# Fitting a helical minibinder to translation initiation factor IF-1

How can a small helical protein grip a surface where oily side chains lie among charged groups and exposed backbone? Burying nonpolar surface can favor association, but polar groups that lose their water need new partners. This site on translation initiation factor IF-1 from Myxococcota, built from strands and loops, poses both demands.

Target sequence: MARRSPRGRKKKFERNFEQEDKRDDHIKLNGVVSQVYAGGQFEVTTESGAAVRAQLCGRMRKFRIRVILGDRVTVALSPYDLTHGMIVFRDK

Starting binder, 79 residues: SELERESASYVLIARQAVGNAKSPREVRRAERLGTRAVRALAERNRKQPRLIRRLKRENMALLDRLIAEREAEVEAANQ

Co-folded model of the target and the binder:
Amino acid sequence: MARRSPRGRKKKFERNFEQEDKRDDHIKLNGVVSQVYAGGQFEVTTESGAAVRAQLCGRMRKFRIRVILGDRVTVALSPYDLTHGMIVFRDK
Amino acid sequence: SELERESASYVLIARQAVGNAKSPREVRRAERLGTRAVRALAERNRKQPRLIRRLKRENMALLDRLIAEREAEVEAANQ
């Protein structure tokens, strides 16, 4: 098996350019990390006051980006599940 | 209740997402994503049909108001 396409359609191409930060199907909000939980889980309080449970997106975990209490972050939320999101960017 | 809490979170998220739109294209995107979120909330909670119908109606009315106000603001800023 030389190369496995995850869905058997087209190979998988350069998903690098189609990664999460460019996706038009998520709601991106700015917020501040208000809780840090075990297992790489966080609570982010958005600027409007919503509390969202989130984890680092795959790219941030791959590059070992560290996020701590009080960091300003951008979370990406799917409209299909507003209770969970991904942190996709950290402000310094 | 959990459904009421999720609906309250939707309101806060919609206010921020709509308020972040700075162009007509971004306003249309915010409307599209907000509509998807209302429908998804209703689908996840279909075991409470009267509550779901009320919350869906209320959240769609809120979204429509937020969108109309933002469209006017963006149009004025582009004058």
């Amino acid at each position: 098996m030389a190369r496995r396409s995850p869905r058997g359609r087209k190979k998988k191409f350069e998903r690098n350019f189609e990664q999460e930060d460019k996706r038009d199907d998520h709601i991106k909000l700015n917020g501040v990390v208000s809780q840090v939980y075990a297992g790489g889980q966080f609570e982010v309080t958005t600027e409007s006051g919503a509390a969202v449970r989130a984890q680092l997106c795959g790219r941030m975990r791959k590059f070992r980006i560290r996020v701590i209490l009080g960091d300003r972050v951008t979370v990406a939320l799917s409209p299909y599940d507003l209770t969970h999101g991904m942190i996709v960017f950290r402000d310094k | 209740s959990e459904l009421e809490r999720e609906s309250a979170s939707y309101v806060l998220i919609a206010r921020q997402a709509v308020g972040n739109a700075k162009s007509p294209r971004e306003v249309r995107r915010a409307e599209r994503l907000g509509t998807r979120a209302v429908r998804a909330l209703a689908e996840r909670n279909r075991k409470q049909p009267r509550l779901i119908r009320r919350l869906k109606r209320e959240n769609m009315a809120l979204l429509d108001r937020l969108i109309a106000e933002r469209e006017a603001e963006v149009e004025a800023a582009n004058q």

All structures and binding effects here are computed, and none has been tested by experiment. The starting binder has no reliably modeled position on the target. Each trial alters the binder of the best design so far and is compared with that design.

## Trial 1: Tyr10Phe and Gln16Arg

Should we expect Tyr10Phe with Gln16Arg to alter binding? Yes, for the worse, the prediction says. These helix 1 changes remove a hydroxyl and add a positive charge. Neither design settles into a dependable pose, so contacts cannot explain the decline. The starting design stays.

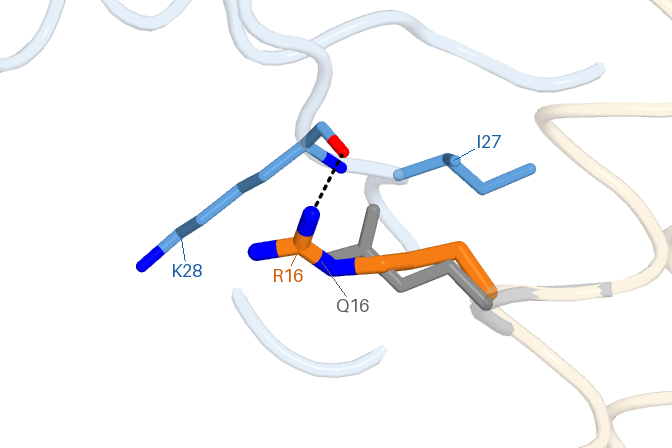
Gln16Arg near target Ile27 and Lys28, with the old binder laid onto the new pose; close-ups show old side chains gray, new ones orange and target residues blue. Each close-up shows one of several predicted models, with close polar atoms joined by dashes; the description keeps to bonds found in a majority of the models.

## Trial 2: Arg36Leu

Is Arg36Leu an improvement? Yes, a large predicted improvement. The previously uncertain complex becomes well defined, with Leu36 on helix 2 resting against target Pro79. A compact hydrocarbon probably suits the nonpolar proline ring better than a long, charged arginine. Leu36 is carried forward.

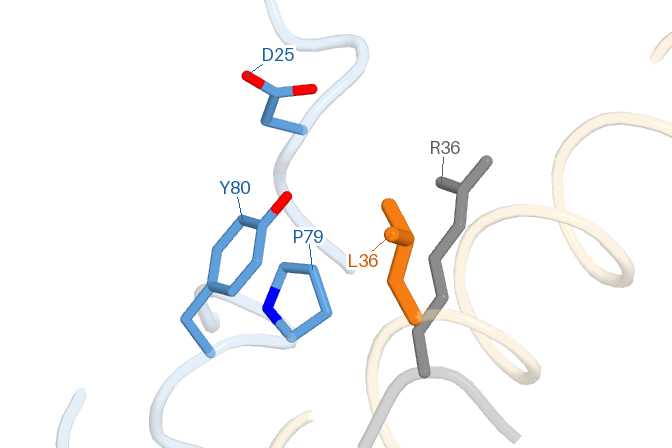
Arg36Leu with target Asp25, Pro79 and Tyr80.

## Trial 3: Arg57Lys and Met60Leu

Do Arg57Lys and Met60Leu make predicted binding better or worse? Better. Both lie on helix 3, without lasting target contact before or after, so the interface offers no explanation and neither earns individual credit. Both are kept.

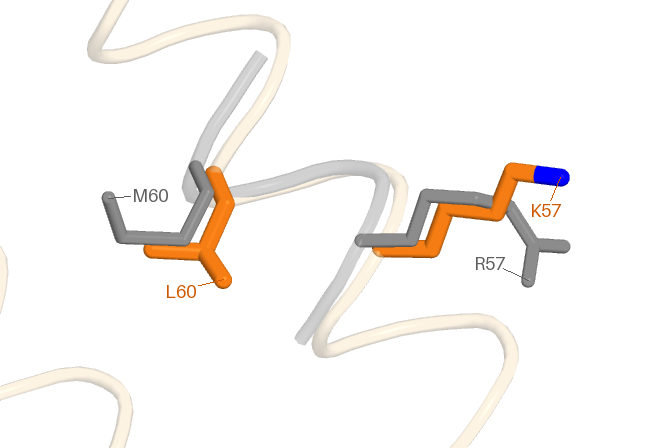
Arg57Lys and Met60Leu, with no target residue near enough to draw.

## Trial 4: Leu12His and Arg44Tyr

Does Leu12His with Arg44Tyr reduce predicted affinity? Yes, sharply. Leu12 on helix 1 covers target Ser48, Gly49 and Ala50, and its backbone hydrogen-bonds to Ser48. Arg44 on helix 2 only grazes target Tyr80 and Asp81. The variant has no dependable pose. Polar histidine may be a poor substitute for leucine here, though either change could be responsible. Both are dropped.

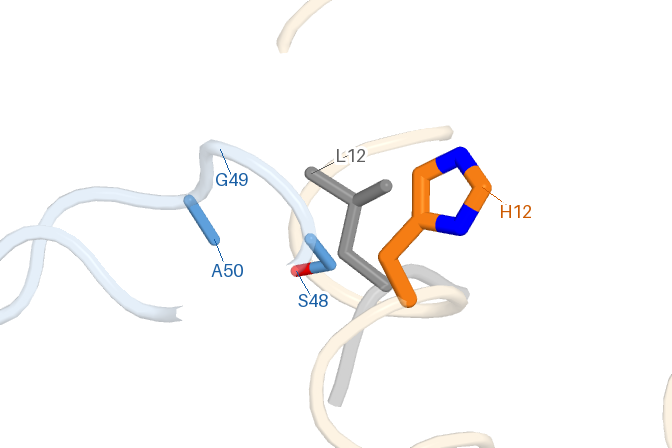
Leu12His with target Ser48, Gly49 and Ala50.

## Trial 5: Ser9Phe

Does Ser9Phe leave affinity intact? No, predicted affinity drops. On helix 1, serine just brushes target Ala50, whereas phenylalanine spreads across Ala50, Ala51, Val52, Leu82 and Thr83. However, binder Leu12 loses target Gly49, and binder Gln16 loses its hydrogen bond to target Glu47. The ring may gain its contacts by displacing its neighbors. Ser9 stays.

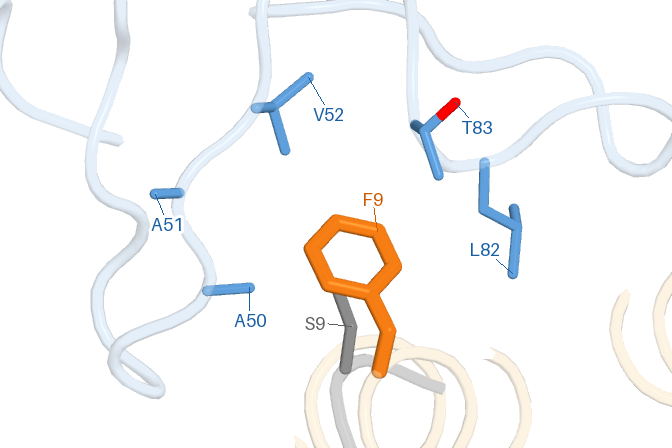
Ser9Phe with target Ala50, Ala51, Val52, Leu82 and Thr83.

## Trial 6: Pro24Leu and Leu33Phe

Should we expect Pro24Leu with Leu33Phe to shift binding? Yes, for the better in the model. Both are on helix 2, where position 24 never holds the target. Leu33 touches target Asp25 and Ile27, while Phe33 reaches His26, Ile27, Leu77, Pro79 and Leu82. The broad ring plausibly fills this largely nonpolar patch better, although the pairing leaves credit uncertain.

Binder Ala17 and Arg29 now meet target Ile27 as Ile13 leaves it. Binder Leu36 loses target Tyr80, and Gln16 gives up a hydrogen bond to Glu47. Both changes are carried forward.

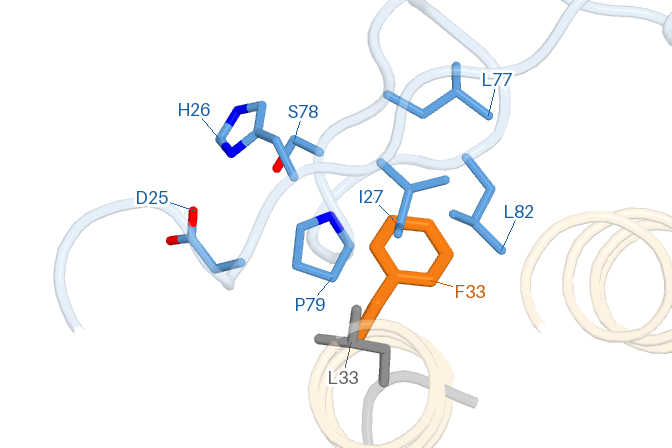
Leu33Phe with target His26, Ile27, Leu77, Pro79 and Leu82.

## Trial 7: Ile13Val and Arg44Ser

Is Ile13Val with Arg44Ser an improvement? No, it is a predicted step backward. Ile13 on helix 1 nestles against target Leu29, Ala50, Leu77 and Leu82, but valine retains only Leu29 and Leu77. Arg44 by now hydrogen-bonds to the backbone of target Tyr80, and serine loses that link. Either shortening could be costly, so neither is kept.

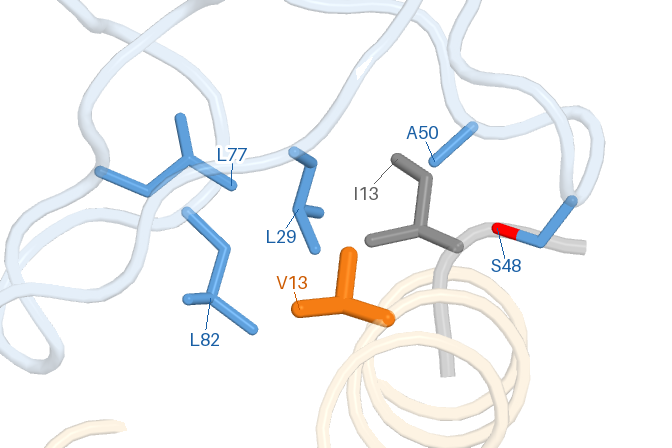
Ile13Val with target Leu29, Ala50, Leu77 and Leu82.

## Trial 8: Phe33Ile

Does Phe33Ile bind better or worse in the model? Much worse. Isoleucine keeps target Ile27 and Pro79 and adds Asp25, but loses His26, Leu77 and Leu82. Binder Ala17 and Arg29 also leave Ile27, and Arg29 trades its backbone hydrogen bond with target Arg23 for a salt bridge with Asp24. This isolated change suggests that oiliness needs the right reach and shape. Phe33 stays.

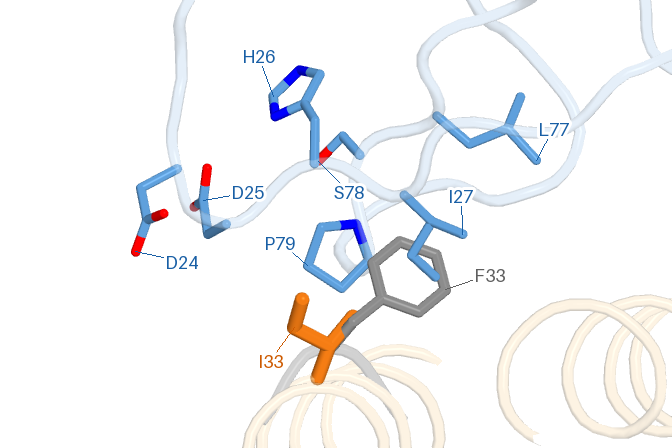
Phe33Ile with target Asp25, His26, Ile27, Leu77 and Pro79.

## Trial 9: Leu12Phe and Ala40Val

Does Leu12Phe with Ala40Val reduce predicted affinity? Yes, greatly. Leu12 lies against target Ser48 through Ala50, and Ala40 on helix 2 against target Tyr80. With both enlarged, the binder can no longer be placed reliably. Crowding at either spot is plausible, and both changes are discarded.

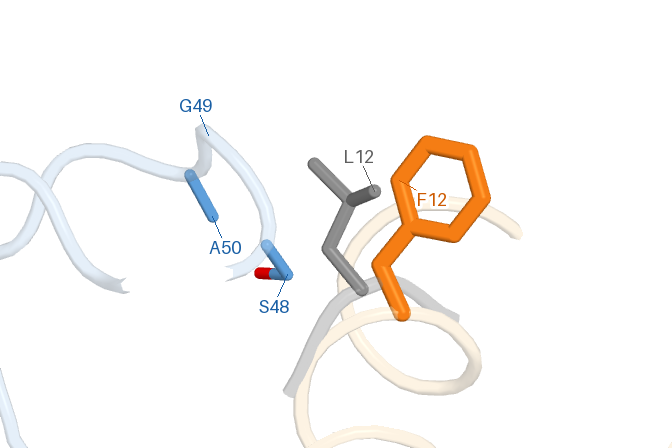
Leu12Phe with target Ser48, Gly49 and Ala50.

## Trial 10: Gly34Leu

Does Gly34Leu leave affinity intact? Yes, predicted affinity is about the same. Neither residue at this helix 2 position steadily touches the target, which may explain the tolerance. Binder Phe33 picks up target Ser78, while Arg29 loses target Ile27. The best design so far keeps glycine.

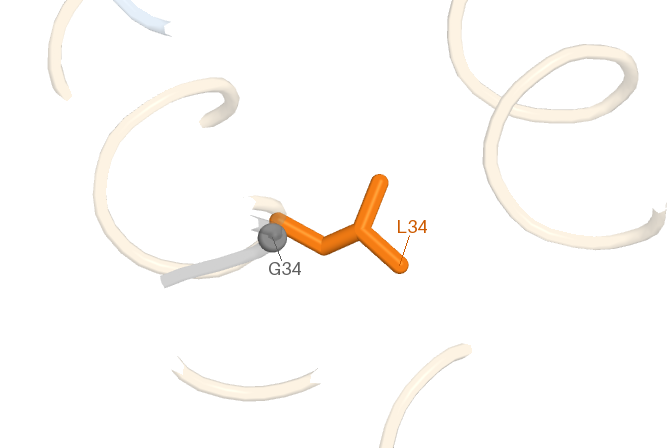
Gly34Leu, with no target residue near enough to draw.

## Trial 11: Phe33Met

Should we expect Phe33Met to alter binding? Yes, the prediction worsens. Methionine retains target His26, Ile27 and Pro79 and adds Asp25, but misses Leu77 and Leu82. Binder Ala17 and Arg29 shift as in trial 8, and Leu36 regains target Tyr80. A flexible chain apparently cannot cover what the flat ring does. Phe33 remains.

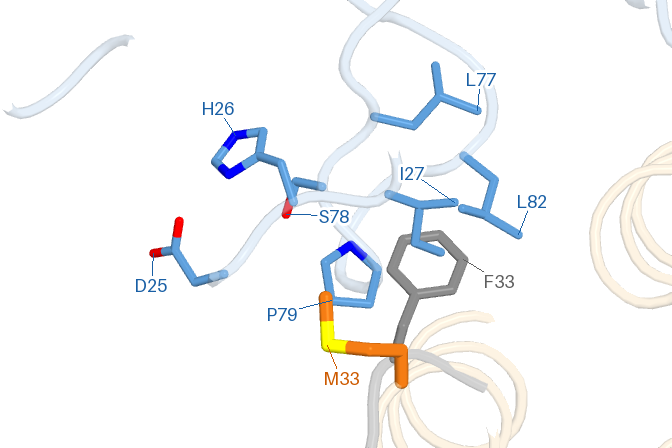
Phe33Met with target His26, Ile27, Leu77, Pro79 and Leu82.

## Trial 12: Arg29Asn and Phe33Met

Is Arg29Asn with Phe33Met an improvement? No, predicted binding slips. Arg29 on helix 2 hydrogen-bonds to the backbone of target Arg23 and His26 and leans on Asp24 and Ile27. The shorter asparagine merely skims Asp24, and Met33 again misses both target leucines. Binder Gln16 and Arg32 gain hydrogen bonds to target Glu47 and the Asp24 backbone, respectively. Methionine is unfavorable alone, so asparagine's share is unclear. Neither is kept.

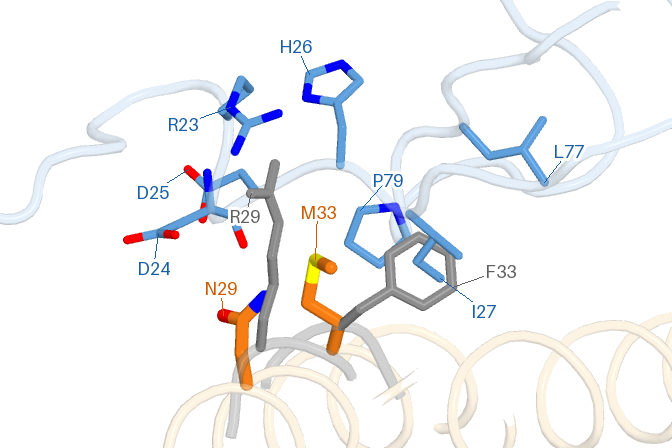
Arg29Asn and Phe33Met with target Arg23, Asp24, His26, Ile27, Leu77 and Pro79.

## Trial 13: Ile13Asp and Leu36Ile

Do Ile13Asp and Leu36Ile make modeled binding better or worse? Far worse. Asp13 keeps target Leu29 and hydrogen-bonds to Ser48, but abandons Ala50, Leu77 and Leu82. Binder Leu12 also loses its backbone hydrogen bond and its hold on Gly49 and Ala50. Ile36 preserves leucine's contacts with target Asp25 and Pro79 and adds Tyr80. A charge among oily residues is the likelier cause, though it is not isolated. Both changes are dropped.

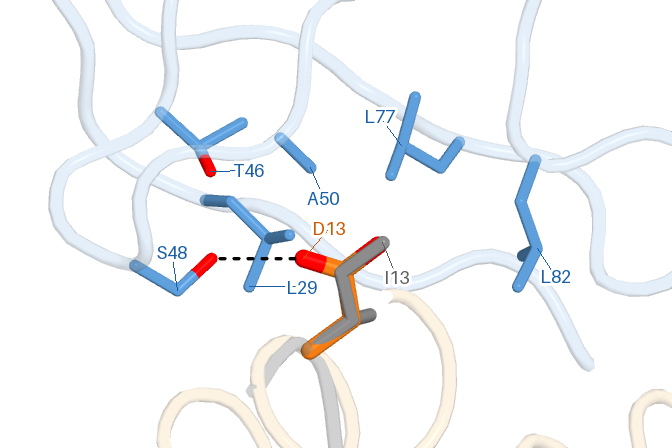
Ile13Asp with target Leu29, Ser48, Ala50, Leu77 and Leu82, with the old binder laid onto the new pose.

## Trial 14: Leu12Glu

Does Leu12Glu reduce predicted affinity? Yes, substantially. The backbone hydrogen bond to target Ser48 survives, and glutamate adds one to the backbone of Ala50, but leucine's packing across Ser48, Gly49 and Ala50 disappears. The new bond probably cannot repay the lost nonpolar cover and the cost of stripping water from a carboxylate. Leu12 stays.

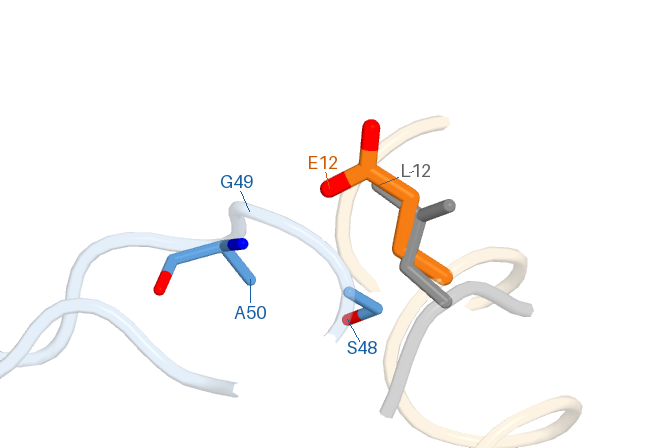
Leu12Glu with target Ser48, Gly49 and Ala50.

## Trial 15: Arg29Gln and Ala37Arg

Does Arg29Gln with Ala37Arg leave affinity intact? No, predicted affinity falls steeply. Gln29 keeps target Asp24 and the His26 backbone bond but loses Arg23 and Ile27. On helix 2, Arg37 retains alanine's contacts with target Pro79 and Leu82 and hydrogen-bonds to the Pro79 backbone. Yet binder Tyr10 leaves Leu82, and Arg44 loses its bond to Tyr80. Crowding at 37 or reduced reach at 29 could explain the result. Neither change is kept.

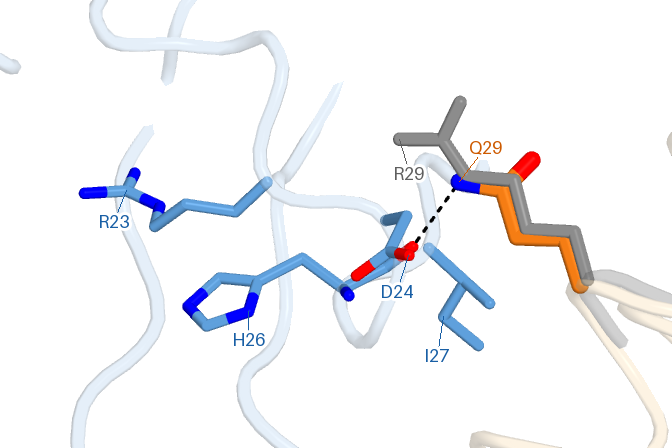
Arg29Gln with target Arg23, Asp24, His26 and Ile27.

## Trial 16: Leu12Phe and Ala37Glu

Should we expect Leu12Phe with Ala37Glu to shift binding? Yes, and the forecast is much worse. A ring replaces the leucine on target Ser48 through Ala50, and a charge replaces the alanine on target Pro79 and Leu82. No reliable pose remains. Either could fit poorly, and Leu12Phe is never tried alone. Both are discarded.

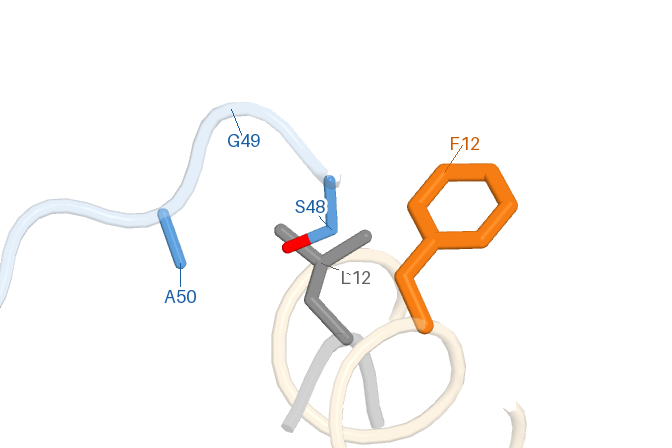
Leu12Phe with target Ser48, Gly49 and Ala50.

## Trial 17: Phe33Leu and Lys56Glu

Is Phe33Leu with Lys56Glu an improvement? No, it is a predicted setback. Leucine touches only target Asp25 and Ile27, giving up His26, Leu77, Pro79 and Leu82, while binder Ala17 and Arg29 shift as in trial 8. Position 56 on helix 3 makes no lasting contact either way. Losing the ring is the likelier cause, consistent with the isoleucine and methionine variants. Neither change is kept.

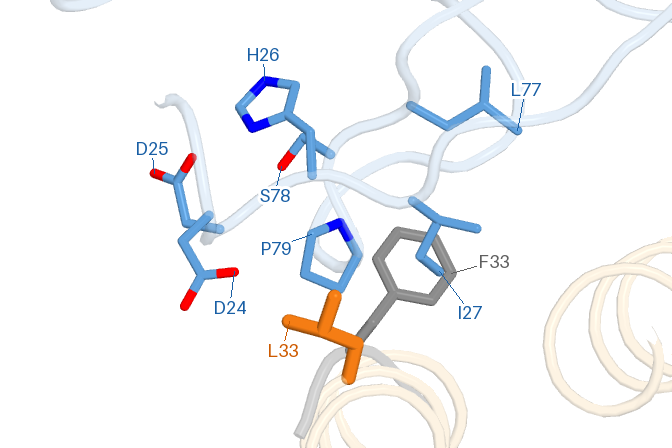
Phe33Leu with target Asp25, His26, Ile27, Leu77 and Pro79.

## What the target wants

The best design overall comes from trial 6 and carries Pro24Leu, Leu33Phe, Arg36Leu, Arg57Lys and Met60Leu. It is predicted to bind far better than the start, with a well-defined interface.

Final binder: SELERESASYVLIARQAVGNAKSLREVRRAERFGTLAVRALAERNRKQPRLIRRLKKENLALLDRLIAEREAEVEAANQ

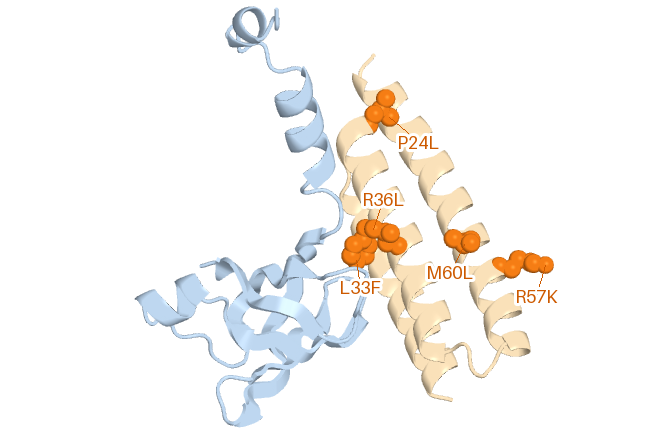
The final complex, with the target pale blue, the binder pale orange and side chains that differ from the start as orange spheres.

The predictions favor a closely fitted nonpolar center. On helix 2, that means an aromatic Phe33 spanning target Ile27, Leu77, Pro79 and Leu82, with Leu36 against Pro79. On helix 1, it means Leu12 over target Ser48 through Ala50 and Ile13 reaching Leu29, Leu77 and Leu82. Small alanines at 37 and 40 appear to suit the target's Pro79 to Leu82 loop, though they are changed only in pairs with other positions. Binder Tyr10 and Ala17 add packing on target Leu82 and Ile27.

Around that center, the favored design uses long polar side chains to reach the target's backbone: Gln16 to Asn30, Glu47 and Ser48, Arg29 to Arg23 and His26, and Arg44 to Tyr80. Their individual contributions remain uncertain.

The predictions argue against charge at 12 and probably at 13, 36 and 37, against a bulky ring at 9, and against trading the ring at 33 for leucine, isoleucine or methionine. They favor new contacts only where the surrounding fit survives.